# Changing an antibody against a Streptomyces cold-shock protein

The antibody covers a face of the Streptomyces cold-shock protein where strands display aromatic and aliphatic side chains, bordered by loops bearing charged ones. All structures and binding outcomes here are computed rather than measured.

Target: MATGTVKWFDAEKGFGLISPDDGGPDVYAHRSAVNTGGLGVFGENVRVDYHLIVGVRGPTAANITVVV

Starting antibody Fv: VH: QVQLPESGPRLVKPSETLSLTCSVSGESISNGYYQWTWIRQHPGKGLEWIGNIHYSGITNYSPSLKTRLTISIDTSKNQFYLRLNSATAADTAVYYCARWRGLTLDPSGKLVATTVWGQGTTVTVSS VL: DIVMTQSPLSLPVTPGEPASISCRSSQSLDESDYSGFVDWYLQKPGQSPQLLIYLTSNRASGVPDRFSGSGSGTYFTLKISRVEAEDVGVYYCMQAPLSLVTFGQGTKVEIK

Predicted starting complex, target first:
């Protein structure tokens, strides 16, 4: 389980970038990976918990939960 | 300026191991944004992905090559490597190394993704 | 396995005309992990491939705005609004699920 902040989000394209708290590389985040049972709205400057997956295109967030 | 020269034997005999080196110059290979990638192109044909390695040592391999394939990295030499065992004539190709960068923002806040490719080296597998 | 099928395989053009290349994926993949996006590469004669379009519709740095990409699901398109002589070469689409990269067979664009 990793933590970070959404540093950029394009609502039209439906994806953005998470800045990891540990200072690692930016993490791809698509809104369809956001758990719908969360309390907050996914978007820029929002705090999140997520699972990090490092794939062939780079770091990706799965099971994203907005935290308060 | 980042450069990715490929090196290794240009002629490999059947059943021997095809071995290539990608030497990274102009930057450190130890970077969490990068996927250090091998791609090949058979004569008169299109691109085929072979595999990649992250500086942490995590690898992904093409399923068709996985049983013969090893990709490794040496951060102290700023190099990553391709080994393909039991070579056959079907392995004759131009081999490229490449740096694939994950998605990020540039200083002006613009979304960027980049690739840098080596110039390619031809390997012939023949008696 | 994912198969990426390009059409046409050969595309003769006249400079100044528009051009369109399609790419069909054998499976519809999810964008939640990059998998459903298509990237486009150009390999000019005698050169290494270069990235043109990433994540279906984003131009790579230095790529002219005459290049555009679109699509979703299984069908993707690269368009060149006005072909220039420097645009000749072989164009490849690509999909990359988390642990696999698949290229299309290529489309050769040449001046007729």
């Amino acid at each position: 389980m990793a933590t970070g902040t959404v540093k950029w989000f394009d609502a039209e394209k439906g994806f953005g970038l998470i800045s990891p708290d540990d200072g690692g590389p930016d993490v791809y985040a698509h809104r369809s990976a956001v758990n719908t049972g969360g309390l907050g709205v996914f978007g820029e400057n929002v705090r999140v918990d997520y699972h990090l997956i490092v794939g062939v295109r780079g770091p990706t967030a799965a099971n994203i939960t907005v935290v308060v | 300026q980042v450069q990715l020269p490929e090196s290794g034997p240009r002629l490999v005999k059947p059943s021997e191991t095809l071995s290539l080196t990608c030497s990274v110059s102009g930057e450190s290979i130890s970077n969490g944004y990068y996927q250090w990638t091998w791609i090949r192109q058979h004569p008169g044909k299109g691109l085929e992905w072979i595999g990649n390695i992250h500086y942490s040592g995590i690898t992904n391999y093409s399923p068709s090559l996985k049983t013969r394939l090893t990709i490794s990295i040496d951060t102290s030499k700023n190099q990553f490597y391709l080994r393909l065992n039991s070579a056959t004539a079907a392995d004759t190709a131009v081999y490229y190394c490449a740096r694939w960068r994950g998605l990020t923002l540039d200083p002006s806040g613009k979304l960027v993704a980049t690739t840098v490719w080596g110039q390619g080296t031809t390997v012939t597998v023949s008696s | 396995d994912i198969v990426m099928t390009q059409s046409p395989l050969s595309l003769p053009v006249t400079p100044g005309e528009p051009a369109s290349i399609s790419c069909r994926s054998s499976q519809s993949l999810d964008e939640s992990d990059y998998s459903g996006f298509v990237d486009w590469y150009l390999q000019k004669p005698g050169q290494s491939p270069q990235l043109l379009i990433y994540l279906t519709s984003n131009r790579a740095s230095g790529v002219p705005d005459r290049f555009s990409g679109s699509g979703s699901g299984t069908y993707f398109t690269l368009k060149i609004s006005r072909v220039e002589a420097e645009d000749v070469g072989v164009y490849y689409c690509m999909q990359a699920p988390l642990s696999l990269v698949t290229f299309g067979q290529g489309t050769k664009v040449e001046i007729k």

Numbering is sequential along each chain, and CDRs are the antibody's binding loops. Each round modifies the parent, the best design so far.

## Round 1: heavy-chain Gly32 to Asp and Gly109 to Arg

With these changes, predicted binding weakens. The CDR-H1 aspartate leans more fully on target Pro25, while the CDR-H3 arginine, like the glycine, only grazes target Trp8. Hydrogen bonds to target Asp26 and His30 disappear elsewhere, perhaps explaining the setback. The parent stays.

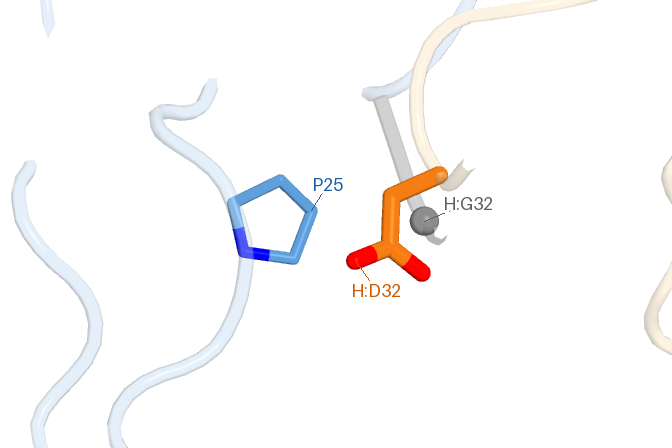
Heavy-chain Gly32 to Asp near target Pro25, with old side chains gray, new ones orange and target residues blue. These views use one predicted model apiece and draw its polar contacts as dashes; the discussion ignores those that don't recur across predictions.

## Round 2: light-chain Ser35 to Gly and Ser57 to Asp

Scoring this pair suggests better binding. In CDR-L2, aspartate turns a marginal contact with target Lys13 into a salt bridge. In CDR-L1, glycine brushes target His30 and Ser32, where serine had no lasting contact. Charge pairing and loop flexibility may both help, and both changes carry forward.

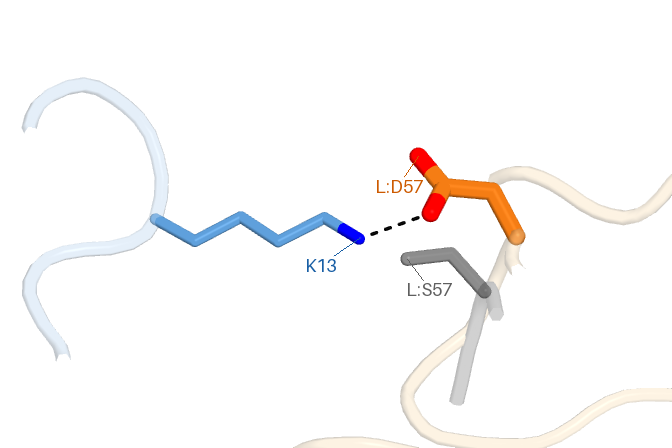
Light-chain Ser57 to Asp beside target Lys13.

## Round 3: heavy-chain Thr104 to Gly; light-chain Tyr34 to Pro and Leu98 to Ala

Introducing these changes is expected to lower binding sharply. The CDR-H3 glycine loses threonine's hydrogen bond to target Asp26. The CDR-L1 proline, lacking an amide hydrogen, exchanges backbone bonds to target Tyr28 and Ser32 for bonding to Arg57. The CDR-L3 alanine keeps its backbone bond to target Val56 but loses packing against Ile53 and Thr60. The blame cannot be divided, and nothing is kept.

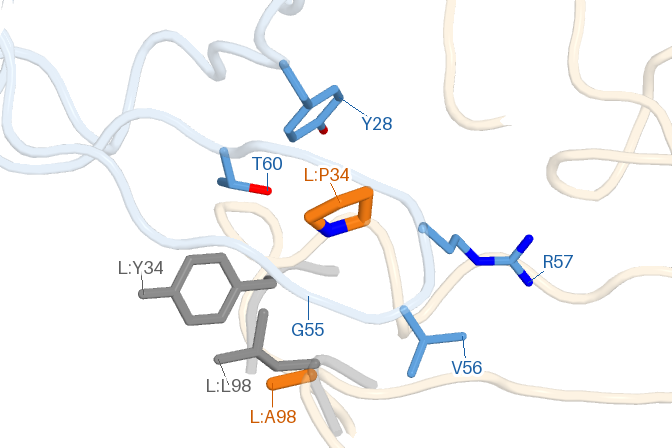
Light-chain Tyr34 to Pro and Leu98 to Ala near target Tyr28, Val56, Arg57 and Thr60, with the old binder overlaid on the new pose.

## Round 4: heavy-chain Tyr33 to Ile; light-chain Pro97 to Asn

The modelled interaction between the target and this variant is essentially unaffected. The CDR-H1 isoleucine still meets target Pro25 but gives up tyrosine's hold on Asp26. In CDR-L3, either residue only skims target Val56. The contacts do not explain this tolerance, and the parent stays.

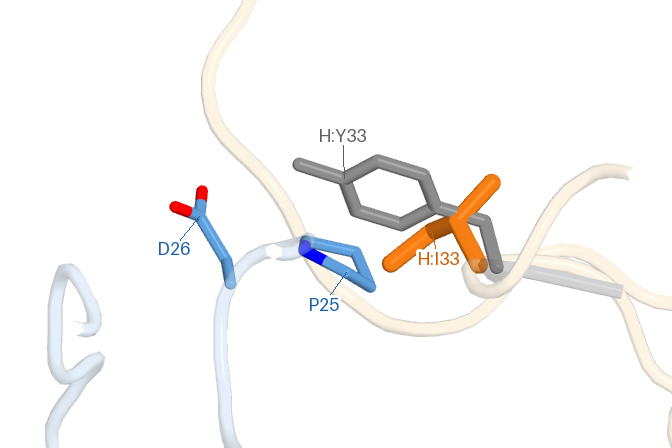
Heavy-chain Tyr33 to Ile beside target Pro25 and Asp26.

## Round 5: heavy-chain Tyr33 to Phe; light-chain Ala96 to Pro and Leu100 to Val

Compared with the parent, these changes produce looser predicted binding. Phenylalanine, lacking tyrosine's hydroxyl, loses target Asp26. In CDR-L3, proline forfeits a backbone hydrogen bond to target Arg57, while valine remains peripheral. The losses may add up, and the set is dropped.

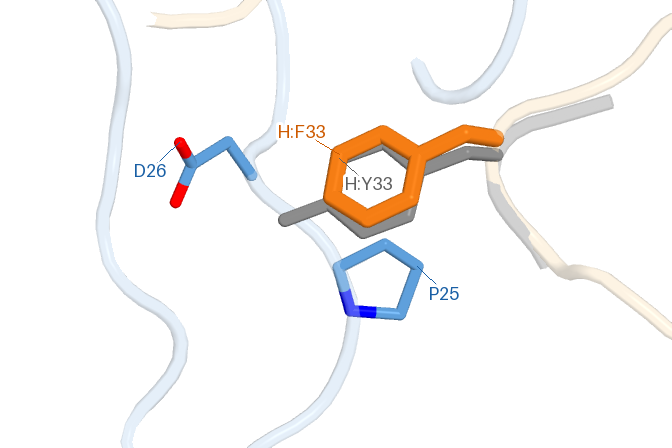
Heavy-chain Tyr33 to Phe beside target Pro25 and Asp26.

## Round 6: heavy-chain Asn52 to Tyr; light-chain Leu55 to Trp

The binder with these changes is predicted to underperform the parent. The CDR-H2 tyrosine extends hydrogen bonding from the backbone of target Val56 to Val54 and Gly55. The CDR-L2 tryptophan reaches beyond target Phe15 to Tyr28 and Arg57. However, light-chain Glu31 loses its salt bridge to target Arg31, so the bulk may unsettle other contacts. Neither is kept.

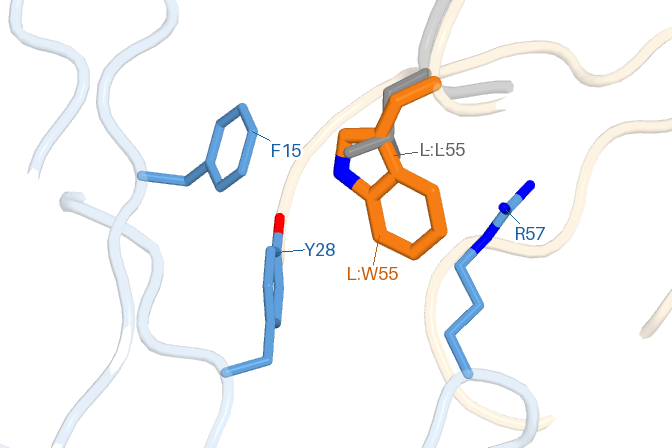
Light-chain Leu55 to Trp among target Phe15, Tyr28 and Arg57.

## Round 7: light-chain Asp39 to Trp and Leu100 to Ile

With this pair, predicted binding holds steady. In CDR-L1, tryptophan replaces a salt bridge to target Arg57 with packing, plausibly a fair trade because aromatic rings suit arginine. Isoleucine, like leucine, hardly meets target Val56. The parent stays.

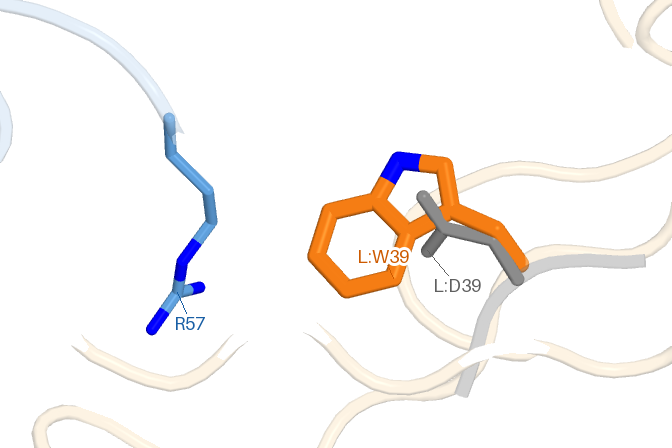
Light-chain Asp39 to Trp beside target Arg57.

## Round 8: heavy-chain Thr104 to Gly and Leu105 to Ile; light-chain Asp33 to Gly

Scoring these changes suggests better binding. In CDR-H3, glycine surrenders the bond to target Asp26, and isoleucine keeps target Trp8 and Leu17 while releasing Lys7. The CDR-L1 glycine gains a backbone hydrogen bond to target Ser32, perhaps through added flexibility. All three carry forward, so heavy-chain Gly104, also present in round 3, is tolerable in this company.

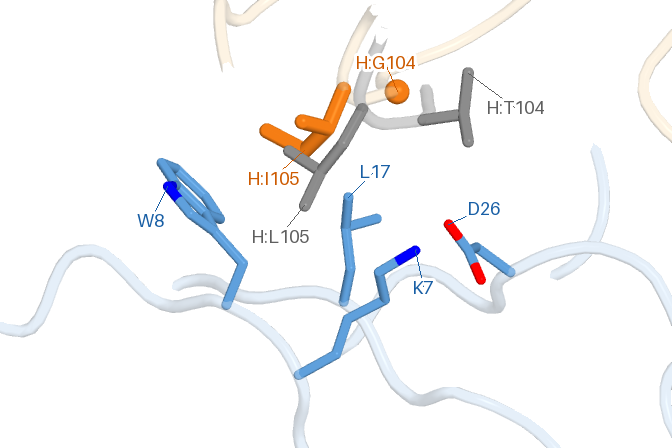
Heavy-chain Leu105 to Ile and Thr104 to Gly near target Lys7, Trp8, Leu17 and Asp26.

## Round 9: heavy-chain Ile105 to Leu; light-chain Thr56 to Asp

Introducing this pair is expected to leave binding intact. Leucine regains target Lys7, and the CDR-L2 position has no stable contact before or after. Either aliphatic isomer seems to suit target Trp8 and Leu17. The parent stays.

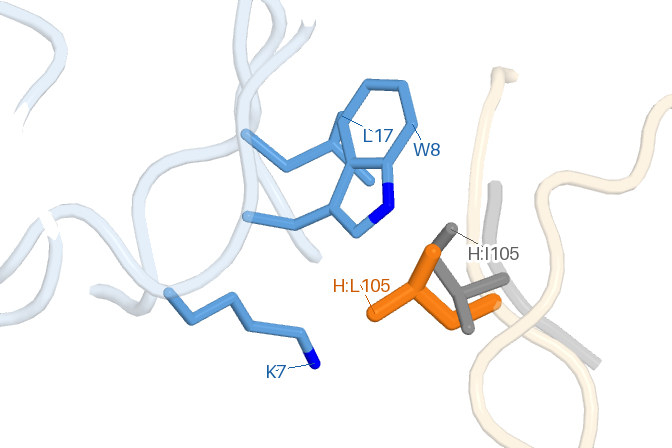
Heavy-chain Ile105 to Leu near target Lys7, Trp8 and Leu17.

## Round 10: heavy-chain Leu103 to Val and Leu111 to Ile; light-chain Gly35 to Asp

The modelled interaction with this variant suffers greatly. In CDR-H3, the shorter valine largely withdraws from target Phe15 and Tyr28, although isoleucine keeps Trp8 and adds Phe15. Aspartate bonds to target Tyr28, His30 and Arg57, yet the Arg31 salt bridge disappears. Poorer hydrophobic cover or a shifted CDR-L1 could be responsible. Nothing is kept.

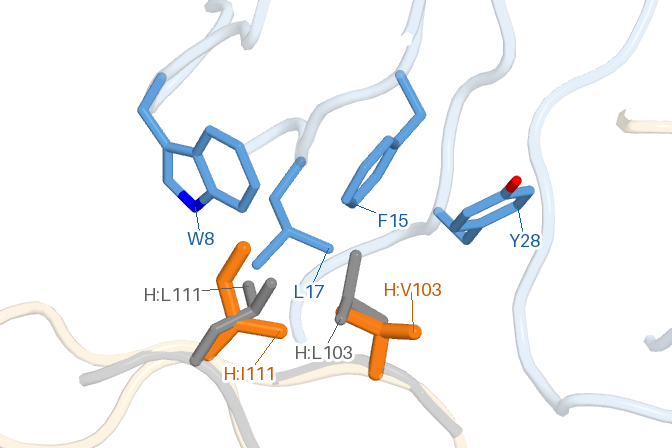
Heavy-chain Leu103 to Val and Leu111 to Ile near target Trp8, Phe15, Leu17 and Tyr28.

## Round 11: light-chain Gly35 to Leu and Phe37 to Ile

Against the parent, these CDR-L1 changes produce much looser predicted binding. Leucine reaches target Tyr28 and Arg57, but isoleucine loses the phenyl ring's packing against Phe15 and His30. Heavy-chain Asn52 also releases target Val56, suggesting a wider disturbance. Both changes are dropped.

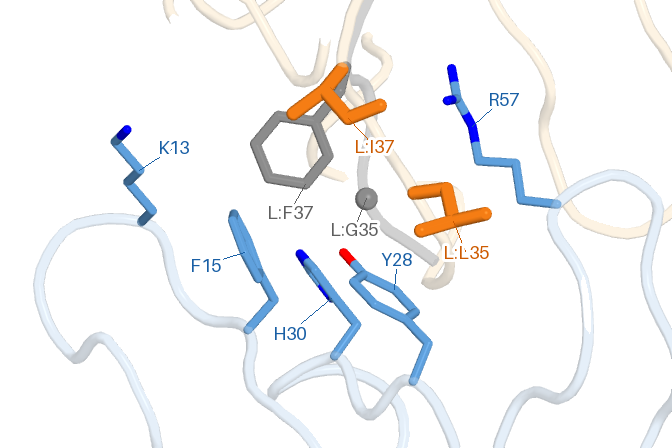
Light-chain Phe37 to Ile and Gly35 to Leu near target Phe15, Tyr28, His30 and Arg57.

## Round 12: heavy-chain Tyr33 to Arg and Asn60 to Phe; light-chain Gly33 to Asp

This binder is predicted to underperform the parent, which stays. Each change removes hydrogen bonding: arginine to target Asp26, the CDR-H2 phenylalanine to target Val54, and aspartate to target Ser32. The new ring's packing against target Gly55 and Val56 apparently cannot compensate.

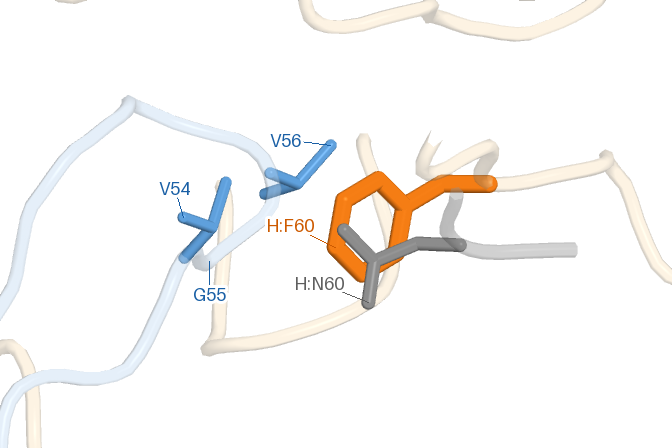
Heavy-chain Asn60 to Phe beside target Val54, Gly55 and Val56.

## Round 13: heavy-chain Leu103 to Arg and Leu111 to Glu

With these CDR-H3 changes, predicted binding weakens. Arginine trades packing against target Phe15 and Tyr28 for a salt bridge to Asp26, while glutamate abandons Trp8. Heavy-chain Ile105 loses its packing too. Charges seem poorly suited to this aromatic patch, and neither is kept.

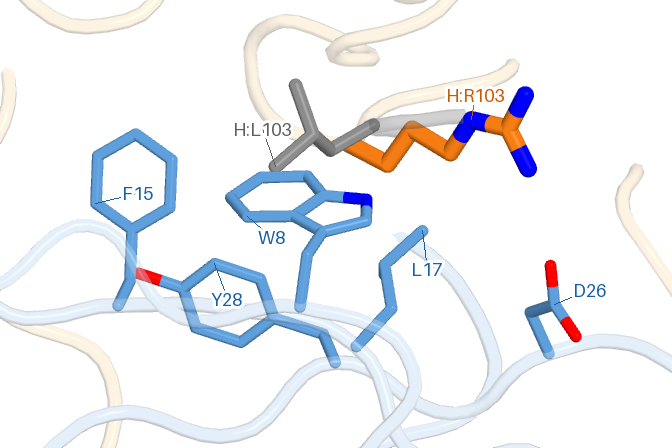
Heavy-chain Leu103 to Arg near target Phe15, Asp26 and Tyr28.

## Round 14: light-chain Gly33 to Asp and Leu100 to Asn

Scoring this pair suggests poorer binding. Aspartate loses glycine's backbone bond to target Ser32, and the neighboring salt bridge to target Arg31 breaks. Asparagine remains at the fringe of target Val56, making CDR-L1 the likelier, though unproven, cause. The parent stays.

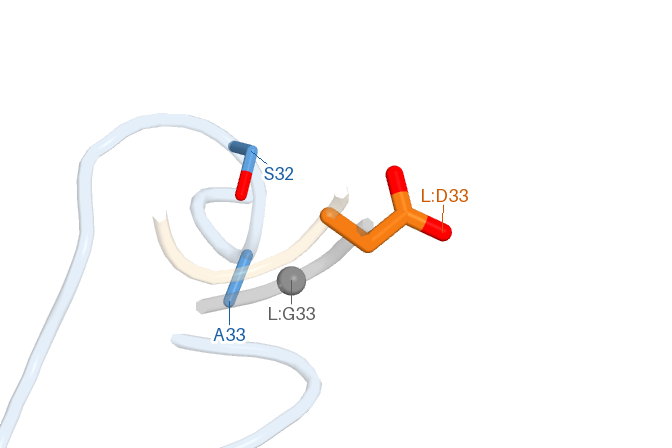
Light-chain Gly33 to Asp beside target Ser32 and Ala33.

## Round 15: heavy-chain Gln35 to Asp; light-chain Gly35 to Tyr and Leu100 to Met

Introducing these changes is expected to lower binding greatly. The CDR-H1 aspartate bonds to the backbone of target Gly58 but loses glutamine's packing along Val56, Arg57 and Gly58. Tyrosine gains target Tyr28, Arg57 and Thr60, while methionine stays peripheral. Bonds to target Asp26, Arg31 and Val56 vanish elsewhere, possibly through crowding. Nothing is kept.

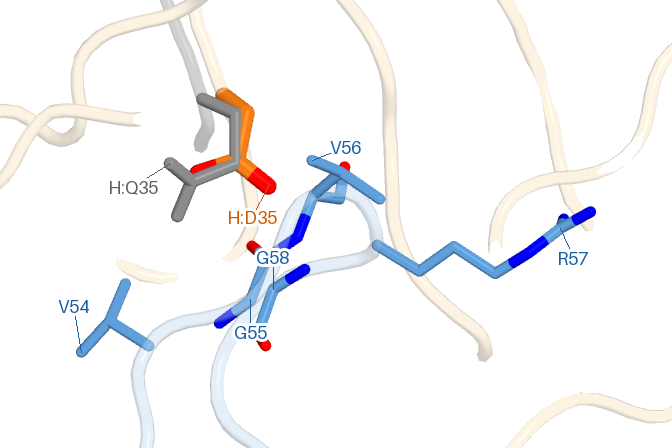
Heavy-chain Gln35 to Asp beside target Val54 through Gly58.

## Round 16: heavy-chain Ile105 to Leu; light-chain Gly33 to Ser and Tyr34 to Phe

The modelled interaction with this variant suffers. Leucine preserves packing against target Trp8 and Leu17. Serine exchanges the bond to target Ser32 for contact with Ala33, and phenylalanine keeps target Tyr28 but loses Arg57 and Thr60. The CDR-L1 changes are the likelier cause, and the parent stays.

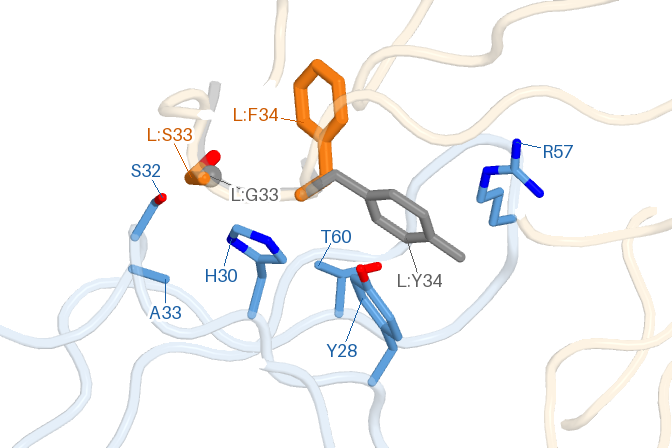
Light-chain Tyr34 to Phe and Gly33 to Ser near target Tyr28, Ser32, Ala33, Arg57 and Thr60.

## The final design and what the target wants

The best design comes from round 8 and is predicted to bind far better than the start. It carries heavy-chain Gly104 and Ile105 with light-chain Gly33, Gly35 and Asp57.

Final antibody Fv: VH: QVQLPESGPRLVKPSETLSLTCSVSGESISNGYYQWTWIRQHPGKGLEWIGNIHYSGITNYSPSLKTRLTISIDTSKNQFYLRLNSATAADTAVYYCARWRGLGIDPSGKLVATTVWGQGTTVTVSS VL: DIVMTQSPLSLPVTPGEPASISCRSSQSLDESGYGGFVDWYLQKPGQSPQLLIYLTDNRASGVPDRFSGSGSGTYFTLKISRVEAEDVGVYYCMQAPLSLVTFGQGTKVEIK

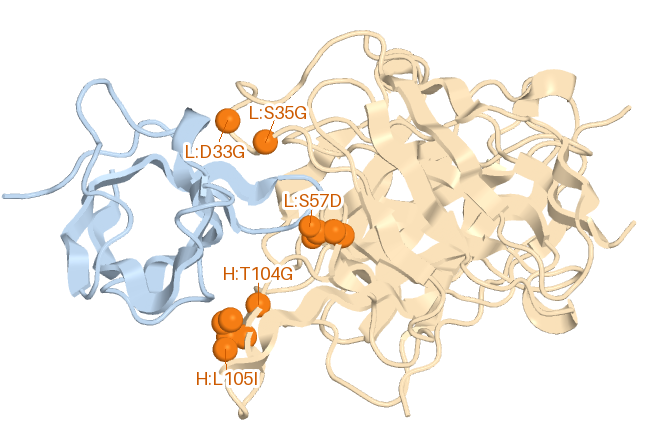
The final complex, with the target pale blue, the binder pale orange and side chains that differ from the start as orange spheres.

The predictions favor hydrophobic cover over target Trp8, Phe15, Leu17 and Tyr28, supplied by heavy-chain Leu103, Leu111 and isoleucine or leucine at 105, alongside light-chain Tyr34 and Phe37. The target segment around Val56 suits the neutral amides of heavy-chain Gln35, Asn52 and Asn60, plus backbone bonds from light-chain Ala96 and Leu98. Acidic light-chain Glu31 and Asp57 pair with target Arg31 and Lys13, while target Arg57 appears to accept either an acid or an aromatic ring at light-chain position 39.

The predictions also favor glycine at light-chain positions 33 and 35, and argue against enlarging them or putting charges on the aromatic patch, even when new contacts appear. Because changes always come in groups, each single-position preference remains an inference.